# Fitting a nanobody to a TatD family hydrolase

How does a binder cover greasy side chains without stranding the polar groups beside them? This site on a TatD family hydrolase from Enterobacteriaceae poses that problem, with hydrophobic strands bordered by loops whose backbones need hydrogen-bond partners.

Target sequence: IFTWLVTTSPKAFQATSHVLKKHNSVLISPGLDPEIVADRFQELEMLLKLIQNVAVVGEVGLDGSKRYSTSYAMQLRVFSEVVRKCHDVGGRVMSIHSRQAVPDVLATLKAFPSHGIPILHWFTGSVTELRDASSQGCWFSIG

Starting nanobody: QVQLQESGGGLVQAGGSLRLSCAASGNIQDFARMGWYRQAPGKEREFVAAIFVFDITKYADSVKGRFTISRDNAKNTVYLQMNSLKPEDTAVYYCASNGLSYWGQGTQVTVSS

Computed backbone of the complex, before any changes:
Amino acid sequence: IFTWLVTTSPKAFQATSHVLKKHNSVLISPGLDPEIVADRFQELEMLLKLIQNVAVVGEVGLDGSKRYSTSYAMQLRVFSEVVRKCHDVGGRVMSIHSRQAVPDVLATLKAFPSHGIPILHWFTGSVTELRDASSQGCWFSIG
Amino acid sequence: QVQLQESGGGLVQAGGSLRLSCAASGNIQDFARMGWYRQAPGKEREFVAAIFVFDITKYADSVKGRFTISRDNAKNTVYLQMNSLKPEDTAVYYCASNGLSYWGQGTQVTVSS
């Protein structure tokens, strides 16, 4: 039995992994949360290196809400690079933030078809968006 | 480092079954992603099945419903159960892990009519 602990940045991942390294039943994933991308985008290169050696990635994705709209282009660049890396390494399980951005999340995933297993975290999209995500093989989590 | 060794291939009649095994060195329970690929004569190597962390599975459309990937952590082994075999399943089957960096040597499956 494992508990999956998603983190919001590569530095948070390293700090959390250091504290919890004795707890073999906890999966910790490196991420770069779209809500903090404007402040932390310089950590992208570290995230891409970490993805090579982990089985789980997250939290990553897009937040298209008004609160985070000024960073959306940067979010998309980061998310695309993460999905591309997952594709290049043969797939990872991803926890994906998709608030008000489901079409762009799905388009990004489709562009890199060997990305692995996308899990749409706390899905809040429309019925049509749910059907589109399901048809592409996305999983969903409730939070 | 992970070393992979496939076994269980052979000659089988159409409609029959085989179970492939991929024994791994190292600790594959620690978040290893494992997959099966195949290459028929004159064709590119193609994806067959994968098992991810949390035992989430993914299958090529051509094998969905007939093949099952599974894992036995006690034996450090990944399996591919192949049912309702067809001549077009004839290929060398490869086990792969860790971003496709580790590959087995392959095991031949031949399905005759």
């Amino acid at each position: 039995i494992f508990t999956w602990l998603v983190t919001t940045s590569p530095k948070a991942f390293q700090a959390t992994s250091h504290v919890l390294k004795k707890h073999n039943s906890v999966l910790i994933s490196p991420g770069l949360d779209p809500e903090i991308v404007a402040d932390r985008f310089q950590e992208l290169e570290m995230l891409l290196k970490l993805i090579q050696n982990v089985a789980v990635v997250g939290e990553v994705g897009l937040d298209g809400s008004k609160r985070y709209s000024t960073s959306y282009a940067m979010q998309l660049r980061v998310f695309s690079e993460v999905v591309r890396k997952c594709h290049d390494v043969g797939g990872r399980v991803m926890s994906i933030h998709s608030r008000q951005a489901v079409p762009d999340v799905l388009a990004t995933l489709k562009a890199f078809p060997s990305h692995g297993i996308p899990i749409l975290h706390w899905f809040t999209g429309s019925v049509t968006e749910l059907r589109d995500a399901s048809s592409q093989g996305c999983w969903f989590s409730i939070g | 480092q992970v070393q992979l060794q496939e076994s269980g291939g052979g000659l089988v009649q159409a409609g029959g079954s085989l179970r492939l095994s991929c024994a791994a060195s190292g600790n594959i329970q620690d978040f290893a992603r494992m997959g099966w690929y195949r290459q028929a004569p004159g064709k590119e190597r193609e994806f067959v099945a994968a098992i991810f962390v949390f035992d989430i599975t993914k299958y090529a459309d051509s094998v969905k419903g007939r093949f099952t990937i599974s894992r036995d952590n006690a034996k450090n082994t990944v399996y591919l159960q192949m049912n309702s075999l067809k001549p077009e399943d004839t290929a060398v089957y490869y086990c792969a892990s860790n971003g496709l960096s580790y590959w087995g040597q392959g095991t031949q499956v031949t399905v005759s009519s």

All structures and changes in binding here come from computation, and none is confirmed by measurement. Numbering is sequential along each chain, with no antibody scheme. Every mutation is in the nanobody, and each variant is compared with the template, the best design so far.

## Isoleucine 56 to leucine

Can moving one methyl branch in CDR2 matter?

Prediction: a gain in binding. Leu56 keeps isoleucine's contacts with target Ile117 and Trp139 and also reaches Val93, while binder Leu100 picks up target Val89. Leucine's shape probably suits these hydrophobic strands better. This variant becomes the template.

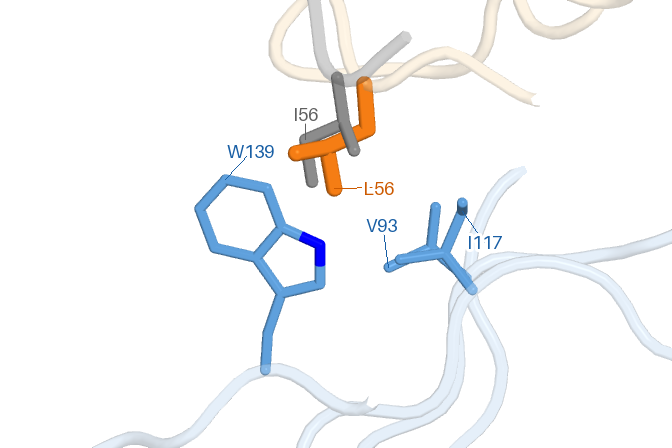
Isoleucine 56 to leucine beside target Val93, Ile117 and Trp139, with the old side chain gray, the new one orange and target residues blue. Throughout, dashed lines are the polar contacts of just the one model drawn; some don't hold up in repeat predictions, and the text doesn't count them.

## Valine 53 to tryptophan, asparagine 98 to aspartate, leucine 100 to threonine

What if CDR2 gains a large ring while CDR3 becomes more polar?

Prediction: binding is much weaker, and the model finds no reliable arrangement. In the template, Val53 rests on target Val93, Asn98 hydrogen-bonds to target Arg92, and Leu100 covers target Val89 and Gly90. Tryptophan may crowd the strand, but the three effects cannot be separated. The template stays.

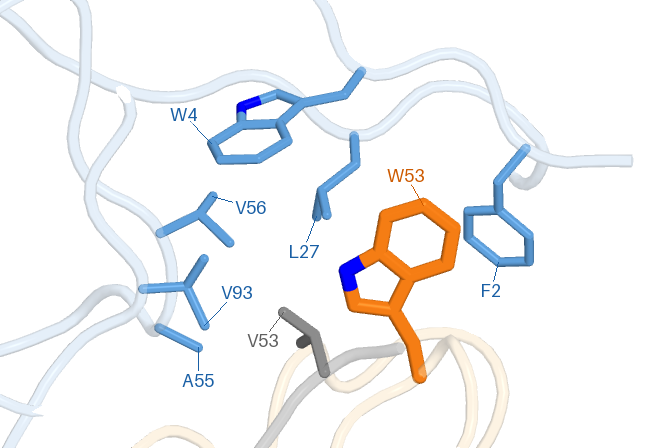
Valine 53 to tryptophan, with target Trp4, Leu27 and Val93 among the residues drawn.

## Arginine 33 to asparagine, phenylalanine 52 to isoleucine, glycine 99 to glutamate

How does one mutation in each CDR play out?

Prediction: the combination is strongly deleterious, leaving the placement uncertain. The template's Arg33 hydrogen-bonds to the backbone of target Gly90, Phe52 lies across Gly91 to Val93, Gly116 and Ile117, and Gly99 only grazes the target. Shorter reach or new negative charge could contribute, though no single cause is isolated. None is kept.

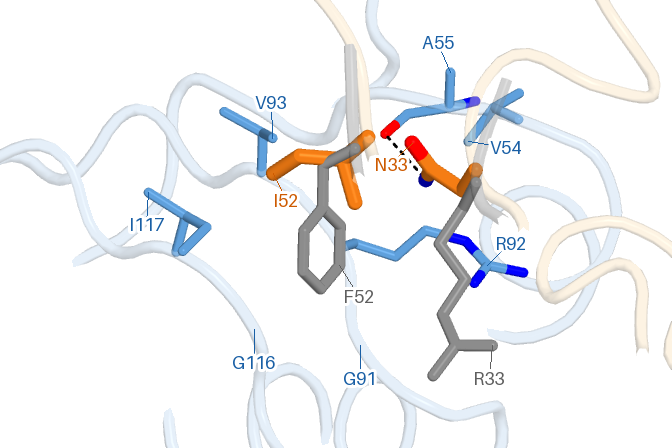
Phenylalanine 52 to isoleucine and arginine 33 to asparagine, near target Gly91, Arg92, Val93 and Ile117.

## Lysine 58 to arginine

Are two positive side chains interchangeable in CDR2?

Prediction: the swap is neutral. Lys58 hydrogen-bonds to the backbone of target Pro113 and Gly116. Arg58 keeps only the Gly116 bond but leans on Ile117, apparently an even trade. The template retains lysine.

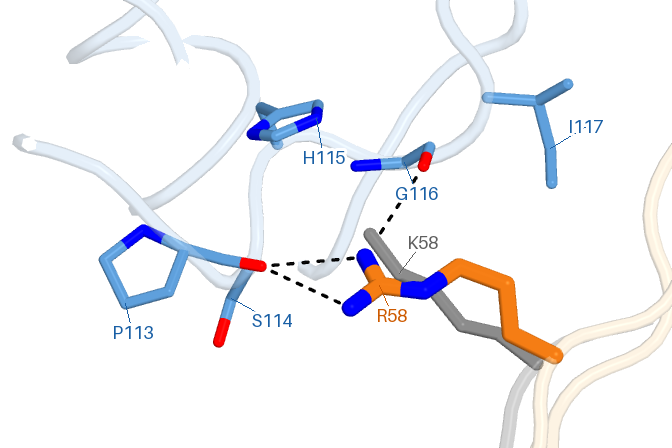
Lysine 58 to arginine beside target Pro113 through Ile117.

## Leucine 100 to glutamate

What does an acid do at this CDR3 position?

Prediction: the variant is less likely to bind, by the model. Leu100 sits against target Val89 and Gly90, whereas Glu100 makes no lasting contact. Binder Ala32 gains a contact with target Arg92, but that seemingly fails to repay the lost nonpolar packing. Leucine stays.

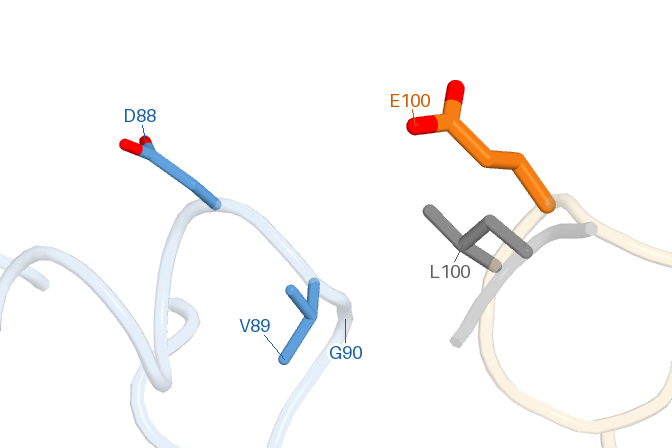
Leucine 100 to glutamate, with target Asp88, Val89 and Gly90.

## Arginine 33 to leucine, methionine 34 to valine, lysine 58 to arginine

What happens when two CDR1 mutations accompany arginine at 58?

Prediction: the effect is positive. Leu33 gives up arginine's hydrogen bond to target Gly90 and lies against Gly90 and Gly91, where absent side chains allow a close approach. Residue 34 has no persistent contact before or after, and Arg58 only brushes target Pro113 through Ile117. Binder Ala32 and Phe54 gain target Arg92 and Val56, respectively.

Since Arg58 alone is neutral, the CDR1 pair probably matters, though neither member is tested alone. All three enter the template.

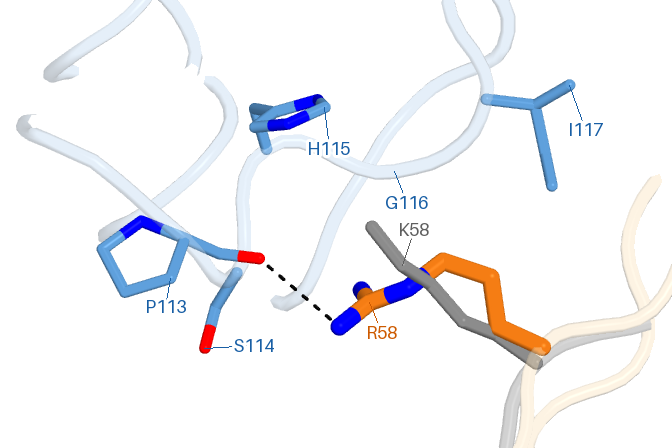
Lysine 58 to arginine, shown with target Pro113, His115, Gly116 and Ile117.

## Phenylalanine 52 to glycine

What follows from removing an entire aromatic side chain from CDR2?

Prediction: a large gain. Phe52 contacts target Gly91, Arg92, Val93, Gly116 and Ile117, while Gly52 merely skims Val93 and Ile117. Its neighbors adjust: Leu33 leaves target Gly90 for Arg92 and Ile117, and Leu56 reaches target Ile119. Binder Val53 and Phe54 lose target Ala55 and Val56, respectively.

The ring may have been a wedge, touching much of the site while holding both leucines away from it. Gly52 is carried forward.

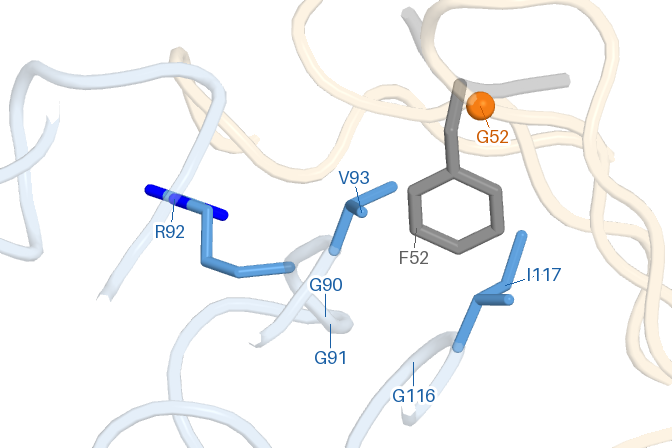
Phenylalanine 52 to glycine, with target Gly90 through Val93, Gly116 and Ile117.

## Leucine 100 to arginine

How does a positive charge fare here in CDR3?

Prediction: binding is essentially unchanged. In this template Leu100 no longer holds a stable contact, and neither does Arg100. Unlike the glutamate variant, this one has no packing to lose, which may explain the tolerance. The template is unchanged.

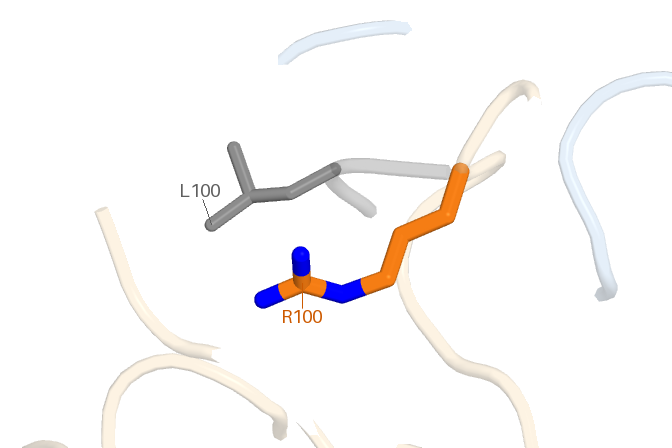
Leucine 100 to arginine, with the old binder laid onto the new pose and no target residue near enough to draw.

## Arginine 58 to threonine

Can a short, neutral side chain serve at this CDR2 position?

Prediction: a large loss. Arg58 by now hydrogen-bonds to the backbone of target Pro113 and Gly116 and rests against His115 and Gly137. Thr58 contacts only Ile117, and the nanobody shifts. Ala32, Leu33 and Val53 find new partners, but Val53 loses target Val93 and Phe54 loses target Leu27.

A long, positive donor appears to anchor the nanobody on this loop, a job that lysine can also do. Arginine remains.

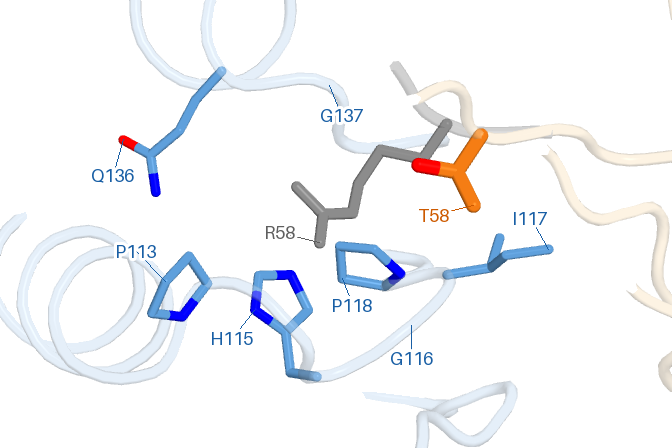
Arginine 58 to threonine, near target Pro113, His115, Gly116, Ile117 and Gly137.

## Glycine 99 to threonine

What does a branched side chain change in CDR3?

Prediction: binding is stronger. Gly99 makes only glancing contact with target Gln52, Val89 and Arg92, and Thr99 has no consistent partner, so the contacts do not explain the result. Threonine might stiffen the loop. It joins the template.

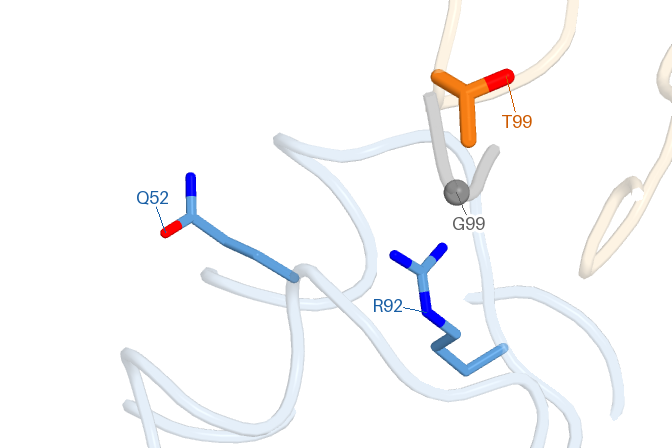
Glycine 99 to threonine, with target Gln52 and Arg92.

## Alanine 32 to glycine, leucine 33 to tyrosine, asparagine 98 to aspartate

What if bulk is redistributed in CDR1 and an acid enters CDR3?

Prediction: the variant is far less likely to bind, by the model, and has no dependable docking position. All three original residues touch target Arg92. Ala32 also meets Ala55, and Leu33 meets Gly91, Gly116 and Ile117. Aspartate could in principle pair with arginine, yet both variants containing Asp98 fare poorly, each with other mutations that could be responsible. The template stands.

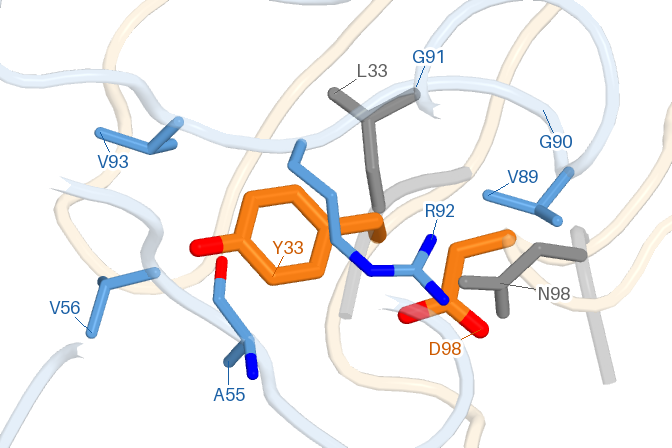
Leucine 33 to tyrosine and asparagine 98 to aspartate near target Gly91, Arg92 and Val93, with the variant laid onto the earlier design's pose.

## Leucine 56 to tyrosine, threonine 57 to valine, arginine 58 to glutamine

How does CDR2 respond to three consecutive mutations?

Prediction: the effect is strongly negative, with no credible complex to inspect. In the template, Leu56 covers target Ile117, Ile119 and Trp139, Thr57 bonds through its backbone to Trp139, and Arg58 bonds to Pro113, His115 and Gly116. Losing the long, positive donor is a plausible cause, given the threonine 58 variant, but tyrosine's bulk may also count. All three are dropped.

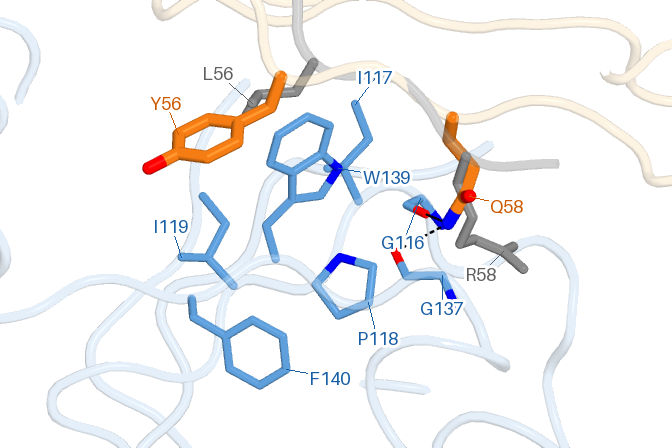
Arginine 58 to glutamine and leucine 56 to tyrosine, near target Gly116, Ile117, Ile119 and Trp139.

## Threonine 57 to asparagine

Does the choice of polar side chain matter at this CDR2 position?

Prediction: no appreciable change in binding. Both residues hydrogen-bond to target Trp139 through their own backbone, which probably makes the side chain secondary. Threonine stays.

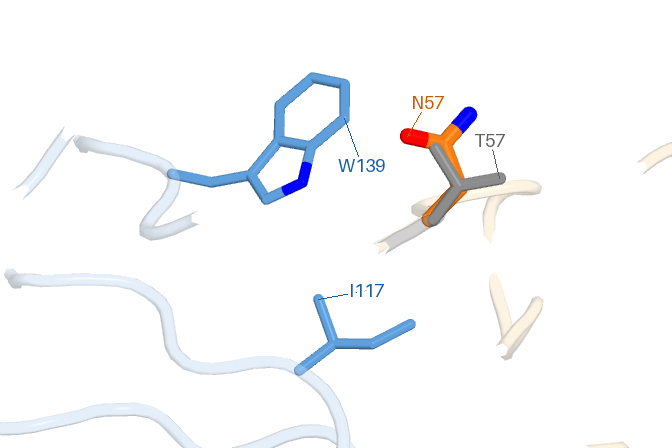
Threonine 57 to asparagine, with target Ile117 and Trp139.

## Glycine 52 to arginine, valine 53 to alanine, phenylalanine 54 to aspartate

What comes of two charges and a trimmed side chain in CDR2?

Prediction: a large loss, and the model cannot place the nanobody with confidence. The template's Val53 covers target Val93, and Phe54 covers target Trp4 and Leu27. The mutations would strip that hydrophobic cover and refill the space at 52, although their separate costs are unknown. None is adopted.

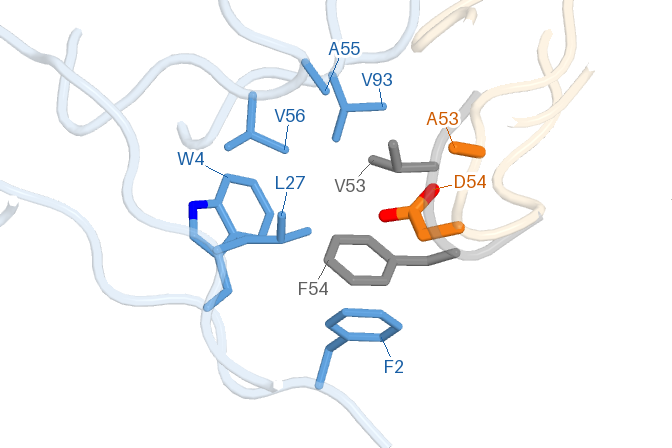
Valine 53 to alanine and phenylalanine 54 to aspartate near target Trp4, Leu27 and Val93, with the variant laid onto the earlier design's pose.

## Isoleucine 51 to leucine

Does moving a methyl branch matter at this CDR2 position?

Prediction: the mutation is neutral. Either residue makes only marginal contact with target Ile117, so the interface probably has little chance to distinguish them. The template keeps isoleucine.

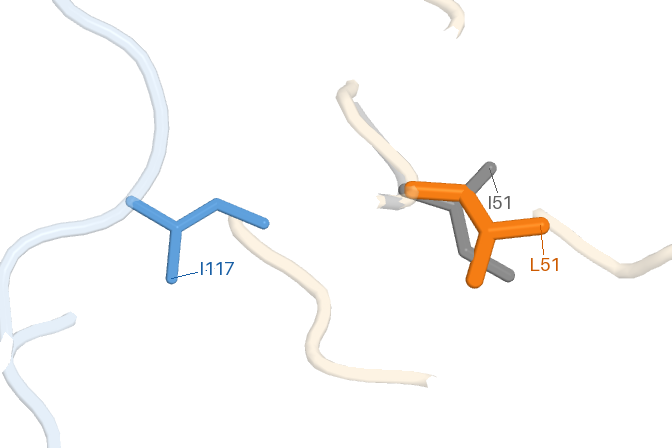
Isoleucine 51 to leucine beside target Ile117.

## What this target wants from a binder

The best design is the Thr99 variant, which also carries Leu33, Val34, Gly52, Leu56 and Arg58. Its interface is confidently modelled, and its predicted binding is much stronger than that of the starting nanobody.

Final sequence: QVQLQESGGGLVQAGGSLRLSCAASGNIQDFALVGWYRQAPGKEREFVAAIGVFDLTRYADSVKGRFTISRDNAKNTVYLQMNSLKPEDTAVYYCASNTLSYWGQGTQVTVSS

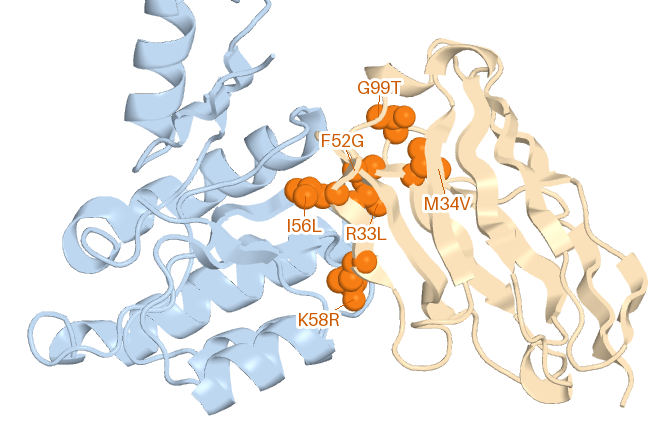
The whole final complex, with the target pale blue, the binder pale orange and side chains that differ from the start as orange spheres.

The predictions favor hydrophobic cover on the strands: binder Leu56 on target Ile117, Ile119 and Trp139, Val53 on target Val93, and Phe54 on target Trp4 and Leu27. They favor glycine at 52, apparently to make room for Leu33 and Leu56. Binder Ala32, Leu33 and Asn98 gather around target Arg92.

Along the loop, they favor a long, positive donor at 58 for the backbone of target Pro113 and Gly116. Binder Thr57 adds a backbone bond to target Trp139, and framework Tyr37, Phe47 and Lys64 meet target Ser114, Pro113 and Ser135, respectively. Threonine is preferred to glycine at 99 for unclear reasons, while 51 and 57 tolerate the conservative swaps tried.

The predictions argue against shortening residue 58, restoring the ring at 52, or placing an acid at 100 when it packs against the target. Large rings at 33, 53 or 56 and acids at 54, 98 or 99 are suspect, but only as members of poorly faring combinations.